# Sequence changes in a minibinder against an NAD-dependent epimerase/dehydratase

The target was an NAD-dependent epimerase/dehydratase family protein from Pseudomonadota.

Target sequence: MTKLLLAGATGMVGTAALARLLADARVTQVVAPTRRALAPHAKLLNPITTIADLPHHADWWAVDGAICALGTTRAQTPDPSAYRRIDHDYPLTIATLVRKHGATRFALVSSAGADARSRFAYTRLKGELEDAIGSLDFPSLTIARPGMLGGERSEHRSMEKNLLTLLRLAAPILPASARINPASTVADLLVEAALNGAPGRHVITTAQIARAADTRG

Starting binder: DLARLVRELLRRTTIESAEAGDDEDLYLALYVYKAFNGDERQYRDLYEYAMEIYNKKISSRSS

Predicted starting complex, target first:
């Protein structure tokens, strides 16, 4: 029976992942550190944490695997240094702590185009995080690189709702790399990776997420 | 046609994201535009225009 940590449990992917993990009979405990308390659940251990106040010696870092779905937006976090702390430093600290305490499987939500050498600050930051987590030598590391995420409640702040609806309707004429990636599909793929991920480093592309969404219905 | 409508909305979303200083949505709109539209020159023109707007927005935000 498996104990997992979920970082970013309140975001689009994290919300779906949390619901999936709590319902999964293979999972005996979910550790979800959050700033604000989650709804109670028998399987849930919910330490209240902040970036500045992570307890490095807590017993609950000792998990079998972890999922990191942390992230912020420029609108929520306009300050560049705070943005880096939330989107890079905090995820890396969490990955480091679970690895140190014995986690063998790690699953990360990154982004299409993630590349530490990118001119574009967003994809450069994502690539830098991927590289840093890769250096922790998890026996199993899975990285999802979604394009546009879609979900029941989550919206890109600058995206028109009409565009997202139209992309959903137009999906049959879109190449897979241009299709919306459902947050629930990303969550399902990363839950499976954290539970049963194959040895080595694996990247799940935007197109692969879109194709998985077609088959999961 | 549907393809033309998708391209127009992606272009509009790209510019609006740049005006808002929203670099994630700016990148994602450009990424989908490039994947959907195979015309390299149209992509480059939109990219350069949107990045000029974005950089101006970010400059005014930091002052």
């Amino acid at each position: 029976m498996t104990k997992l940590l979920l970082a970013g449990a309140t975001g689009m992917v994290g919300t779906a992942a949390l619901a999936r993990l709590l319902a999964d009979a293979r999972v005996t405990q979910v550790v979800a550190p959050t700033r604000r308390a989650l709804a109670p659940h028998a399987k849930l251990l919910n330490p209240i944490t902040t970036i500045a106040d992570l307890p490095h010696h807590a017993d609950w870092w000792a998990v079998d695997g972890a999922i990191c779905a942390l992230g912020t937006t420029r609108a929520q976090t306009p300050d560049p240094s705070a943005y880096r702390r939330i989107d890079h430093d905090y995820p890396l600290t969490i990955a480091t702590l679970v690895r140190k305490h014995g986690a063998t499987r790690f699953a990360l939500v990154s982004s299409a185009g993630a590349d530490a050498r990118s001119r574009f600050a967003y994809t450069r930051l994502k690539g830098e995080l991927e590289d840093a987590i890769g250096s922790l030598d998890f026996p199993s590391l899975t990285i999802a690189r979604p394009g546009m995420l879609g979900g029941e409640r989550s919206e890109h702040r600058s995206m028109e709702k009409n565009l997202l609806t139209l992309l959903r309707l137009a999906a049959p004429i879109l190449p897979a790399s241009a299709r919306i990636n459902p947050a629930s599909t990303v969550a399902d793929l990363l839950v499976e990776a954290a539970l049963n991920g194959a040895p080595g480093r694996h990247v799940i592309t935007t197109a692969q997420i879109a194709r998985a969404a077609d088959t999961r219905g | 046609d549907l393809a033309r409508l998708v391209r127009e909305l992606l272009r509009r979303t790209t510019i609006e994201s740049a005006e808002a200083g929203d670099d994630e949505d700016l990148y994602l709109a450009l990424y989908v535009y490039k994947a959907f539209n195979g015309d390299e020159r149209q992509y480059r023109d939109l990219y350069e225009y949107a990045m000029e707007i974005y950089n101006k927005k970010i400059s005014s935000r930091s002052s």

Nothing was measured experimentally; all structures and binding outcomes were computed predictions.

Round 1. L5F, R12N, T13N and E24L changed binder residues that touched, respectively, target Leu166, Glu160, Met159/Leu163 and Tyr122. Modeling suggested much looser binding than for the parent sequence, here the starting binder. No reliable pose emerged; removing the salt bridge to target Glu160 may have contributed.

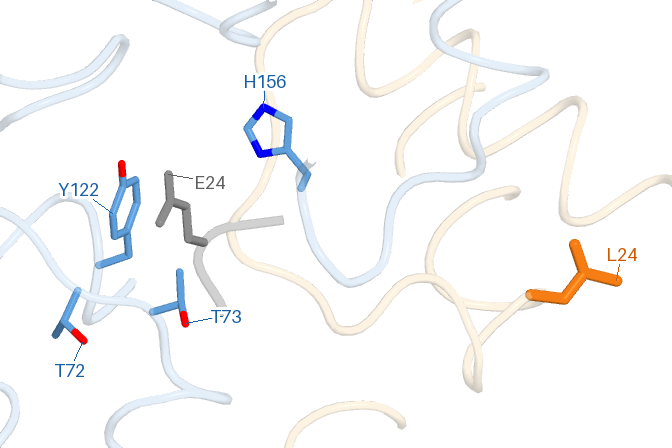
E24L overlaid on the parent pose (old side chain gray, new orange), with target Thr73 and Tyr122 in blue. The close-ups each come from a single predicted structure, whose polar contacts are dashed; a bond that most other predictions lack is treated as absent in the text.

Round 2. V6T, Y27R, Y31E and V32M replaced side chains resting against target Leu166, Phe120/Tyr122/Thr123, Ala112 and Met148/Ala178. This binder was predicted to underperform the parent sequence badly. Its placement was uncertain, perhaps because two new charges faced largely nonpolar surface.

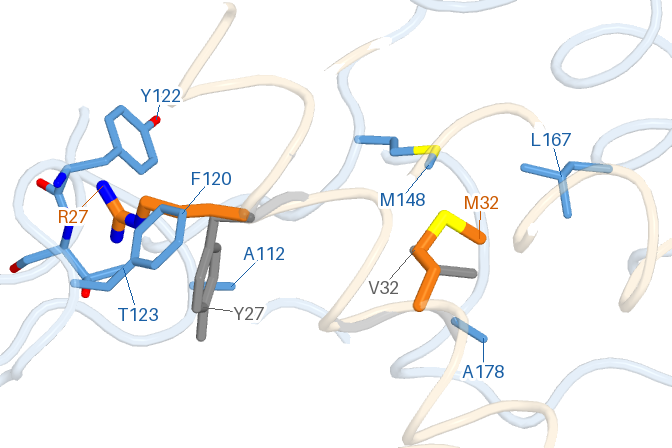
Y27R and V32M overlaid on the parent pose, with target Phe120 and Met148.

Round 3. A3L, D22S, E24I and Y31Q altered residues that grazed target Ile173, hydrogen-bonded to Ser158, and touched Tyr122 and Ala112, respectively. Afterward, predicted affinity was far lower. Without a dependable pose, no single cause stood out.

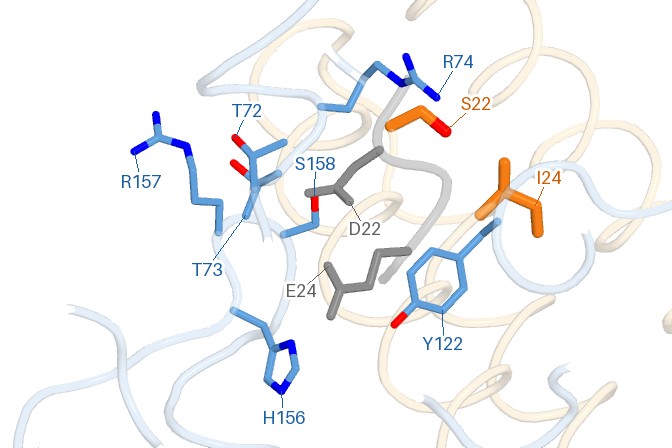
E24I and D22S overlaid on the parent pose, with target Tyr122 and Ser158.

Round 4. D22K reversed the charge of the loop residue hydrogen-bonded to target Ser158. The predicted result was a large setback. The binder found no clear pose, possibly because nearby target Arg157 repelled the lysine.

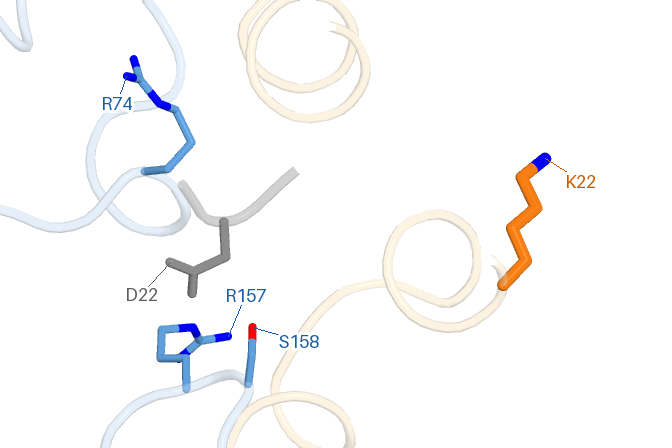
D22K overlaid on the parent pose, with target Arg157 and Ser158.

Round 5. D25M replaced a helix 2 aspartate hydrogen-bonded to target His156 and the backbone of Arg157 and Ser158. The modeled complex suggested tighter binding, and this became the parent sequence. Binder Met25 lay against target Met148, Arg157 and Glu160, while binder Asp22 gained a salt bridge to that arginine. Burying nonpolar surface apparently outweighed losing the hydrogen bonds and binder Arg12's salt bridge.

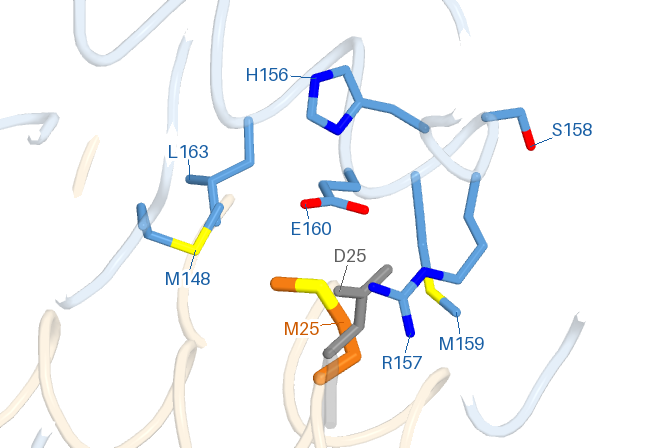
D25M with target Met148, Arg157 and Glu160.

Round 6. Y31L removed a ring that contacted target Ala112 and Thr206 and hydrogen-bonded to the latter. The variant underperformed the parent sequence in predicted binding. Leucine only brushed target Ala112 and Gly147, suggesting that tyrosine's reach or hydroxyl mattered.

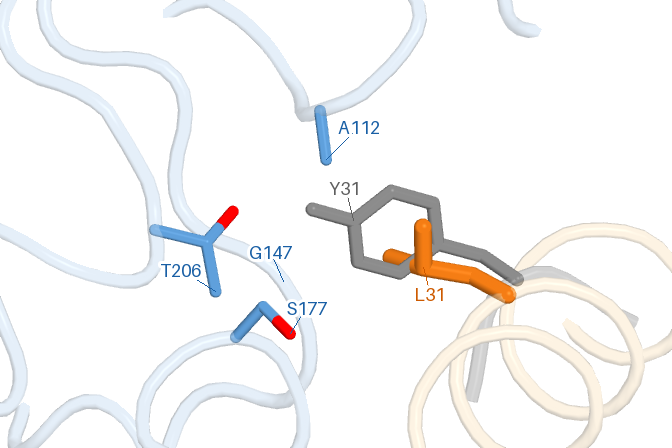
Y31L with target Ala112 and Thr206.

Round 7. D23Q, Y27L, Y31S and A35N changed helix 2 residues whose target partners included Arg74, Phe120, Thr206 and Ala178, respectively. Computed affinity fell sharply. Binder Gln23 and Asn35 hydrogen-bonded to target backbone, but the salt bridge to target Arg74 vanished, binder Leu27 covered less surface and Ser31 made no lasting contact. Losing both rings probably hurt.

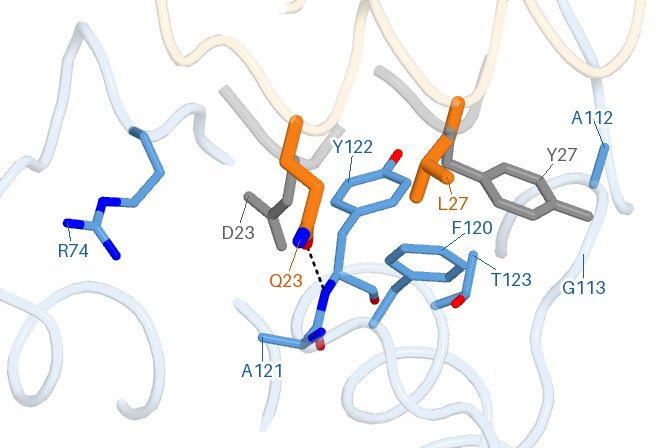
Y27L and D23Q with target Arg74, Phe120 and Tyr122.

Round 8. T13I, M25D, V32M and Y33L came together. The first three positions had touched target Met159/Leu163, Met148/Arg157/Glu160 and Leu167; the last had no stable partner. The prediction was a major setback. Binder Ile13 and Met32 stayed in contact, but Asp25 disengaged and Asp22 lost its salt bridge, making the return to aspartate a likely contributor.

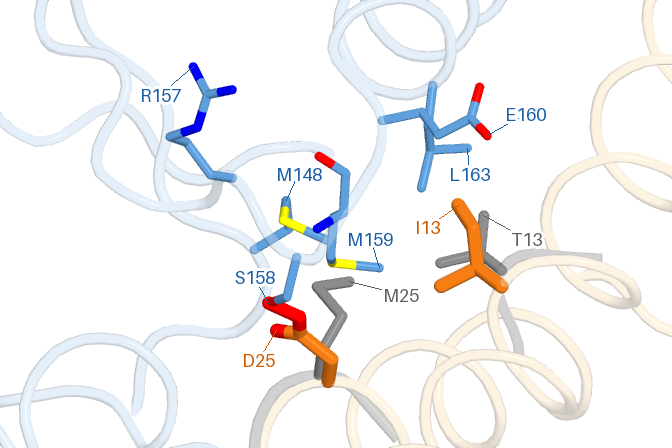
M25D and T13I with target Met148, Arg157 and Met159.

Round 9. L5F, L9M, E24G and L28E altered contacts with target Leu166, Leu163/Leu166, Tyr122 and Gly147/Met148. The model suggested looser binding than for the parent sequence. Binder Phe5 and Gly24 scarcely reached their partners, while Glu28 occupied the leucine's site, where burying a charge may have been costly.

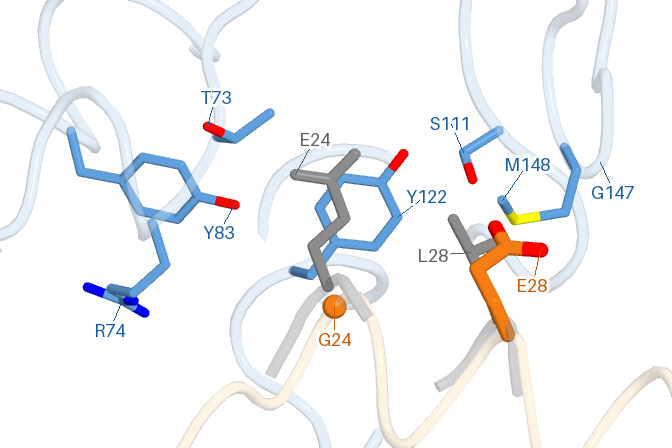
L28E and E24G with target Tyr122, Gly147 and Met148.

Round 10. M25G, Y27E, M51V and R61T replaced one residue lying against target Met148, Arg157 and Glu160, two against Phe120, and one grazing Arg74. This binder was predicted to fall far short of the parent sequence. Its Glu27 hydrogen-bonded to target Thr123 but left Tyr122, and its Gly25 kept almost no contact. Reduced nonpolar packing was a plausible cause.

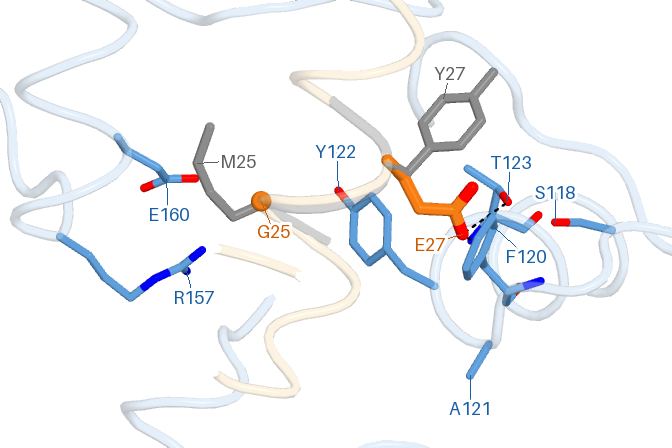
Y27E and M25G with target Phe120, Thr123 and Arg157.

Round 11. L28R replaced the leucine seated on target Gly147 and Met148. After this change, predicted affinity was lower. Arginine hydrogen-bonded to target Tyr122 and the Gly147 backbone, which apparently did not repay the cost of taking a charge out of water.

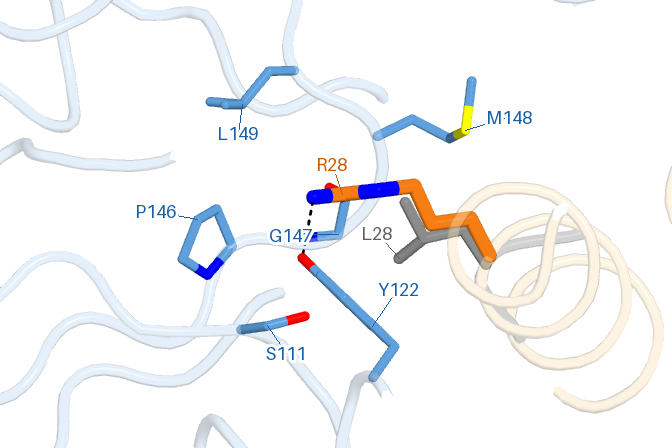
L28R with target Tyr122, Gly147 and Met148.

Round 12. R4E, D23E, E40R and M51Y were combined. Binder Asp23 had paired with target Arg74 and the Tyr122 backbone, and binder Met51 had touched target Phe120; the other two lacked steady partners. The result was a predicted improvement and the new parent sequence. Binder Glu23 gave up the salt bridge but lay along target Phe120, Ala121 and Tyr122, hydrogen-bonding to the backbone of the last two. Binder Tyr51 covered target Arg119 and Phe120 and bonded to the arginine's backbone. A closer fit around this patch may explain the gain, though no change was isolated.

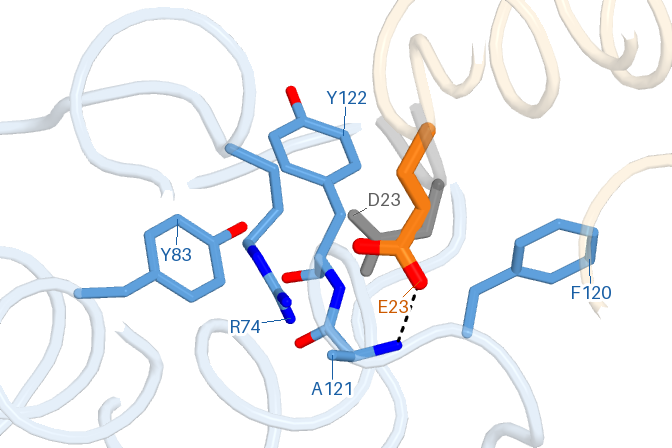
D23E with target Phe120, Ala121 and Tyr122.

Round 13. T13L enlarged a helix 1 residue that skimmed target Met159 and Leu163. The modeled complex pointed to weaker binding. Leucine met both residues more fully and binder Val6 gained contacts, so packing did not explain the result.

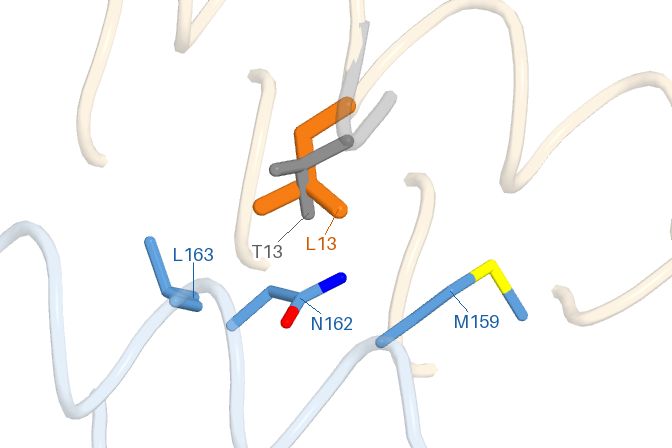
T13L with target Met159 and Leu163.

Round 14. Y27V, V32I, Y47E and S59A changed residues touching target Gly113/Phe120/Tyr122/Thr123, Leu167, Arg119/Phe120 and nothing steadily, respectively. This binder was predicted to outperform the parent sequence and replaced it. Its Val27 retained target Phe120, Tyr122 and Thr123, its Ile32 added target Ala178, and its Glu47 still touched target Phe120. Binder Tyr51 lost its hydrogen bond. Branched nonpolar side chains may have fitted better, but the credit belonged to the set.

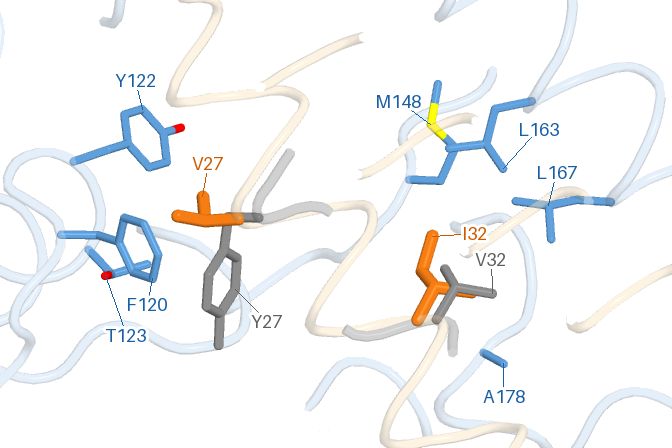
Y27V and V32I with target Phe120, Leu167 and Ala178.

Round 15. M25D, Y31E, I32V and Y51M replaced residues whose target partners included Glu160/Leu163, Thr206, Ala178 and Phe120, respectively. Expected affinity dropped steeply. Binder Asp25 sat near the like-charged target Glu160, and positions 31 and 32 lost target Thr206 and Ala178. Repulsion and thinner packing probably both contributed.

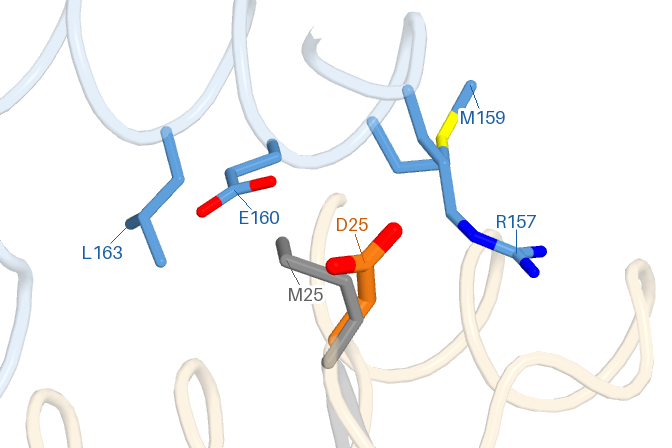
M25D with target Glu160 and Leu163.

Round 16. L2S, L9F, E23R and F36L altered contacts with target Ile173, Leu166, Arg74/Phe120/Ala121/Tyr122 and Ile173/Leu174. Together they were a severe predicted setback. No trustworthy pose formed; placing arginine near target Arg74 was one possible reason.

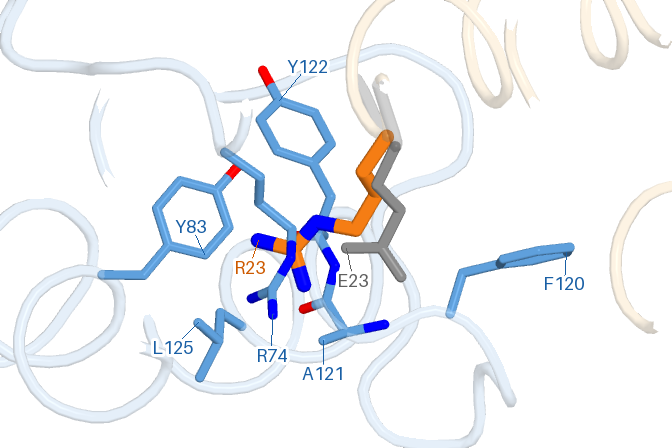
E23R overlaid on the parent pose, with target Arg74 and Tyr122.

Round 17. S17V changed a helix 1 serine that lightly touched target Met159. Modeling suggested much looser binding. Valine made no stable contact and the pose shifted, separating binder Glu23 from the packing it had on target Tyr122, and binder Met25 from target Met159. The harm seemed indirect.

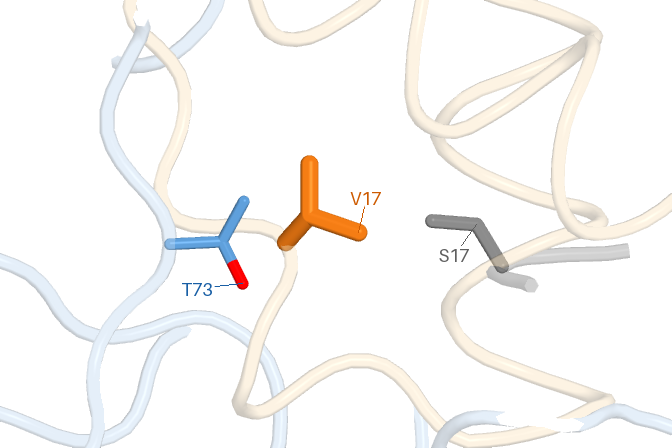
S17V with target Thr73, the parent binder overlaid on the new pose.

Round 18. D22E, E23Y, V27W and Y31F changed residues engaging target Arg157, the Ala121/Tyr122 backbone, Phe120/Tyr122/Thr123 and Thr206. This binder was predicted to trail the parent sequence by a wide margin. It could not be placed reliably, perhaps because the larger rings crowded the interface.

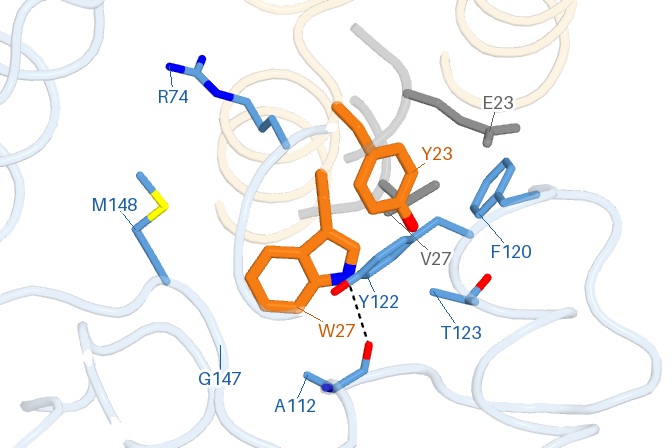
E23Y and V27W overlaid on the parent pose, with target Phe120 and Tyr122.

The best design came from round 14 and carried R4E, D23E, D25M, Y27V, V32I, E40R, Y47E, M51Y and S59A. It was predicted to bind far better than the start, with a confidently modeled interface.

Final binder: DLAELVRELLRRTTIESAEAGDEEMLVLALYIYKAFNGDRRQYRDLEEYAYEIYNKKIASRSS

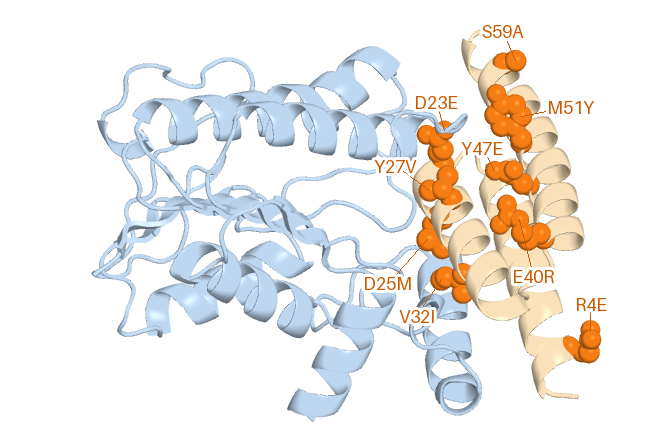
The final complex, with the target pale blue, the binder pale orange and changed side chains as orange spheres.

The predictions favored an interface carried by a largely nonpolar face of binder helix 2. Single changes supported methionine at position 25 beside target Arg157 and Glu160, leucine at 28 on target Gly147 and Met148, tyrosine at 31 reaching target Thr206, and aspartate at loop position 22 facing target Arg157. Grouped changes gave weaker support for glutamate at 23 against the target backbone, branched nonpolar residues at 27 and 32, and tyrosine at 51 over target Arg119 and Phe120.

The predictions argued against lysine at binder position 22, aspartate at 25, charge at 28, losing the tyrosine at 31, and more hydrophobic residues at 13 and 17. Extra hydrogen bonds or contacts alone did not ensure better predicted binding.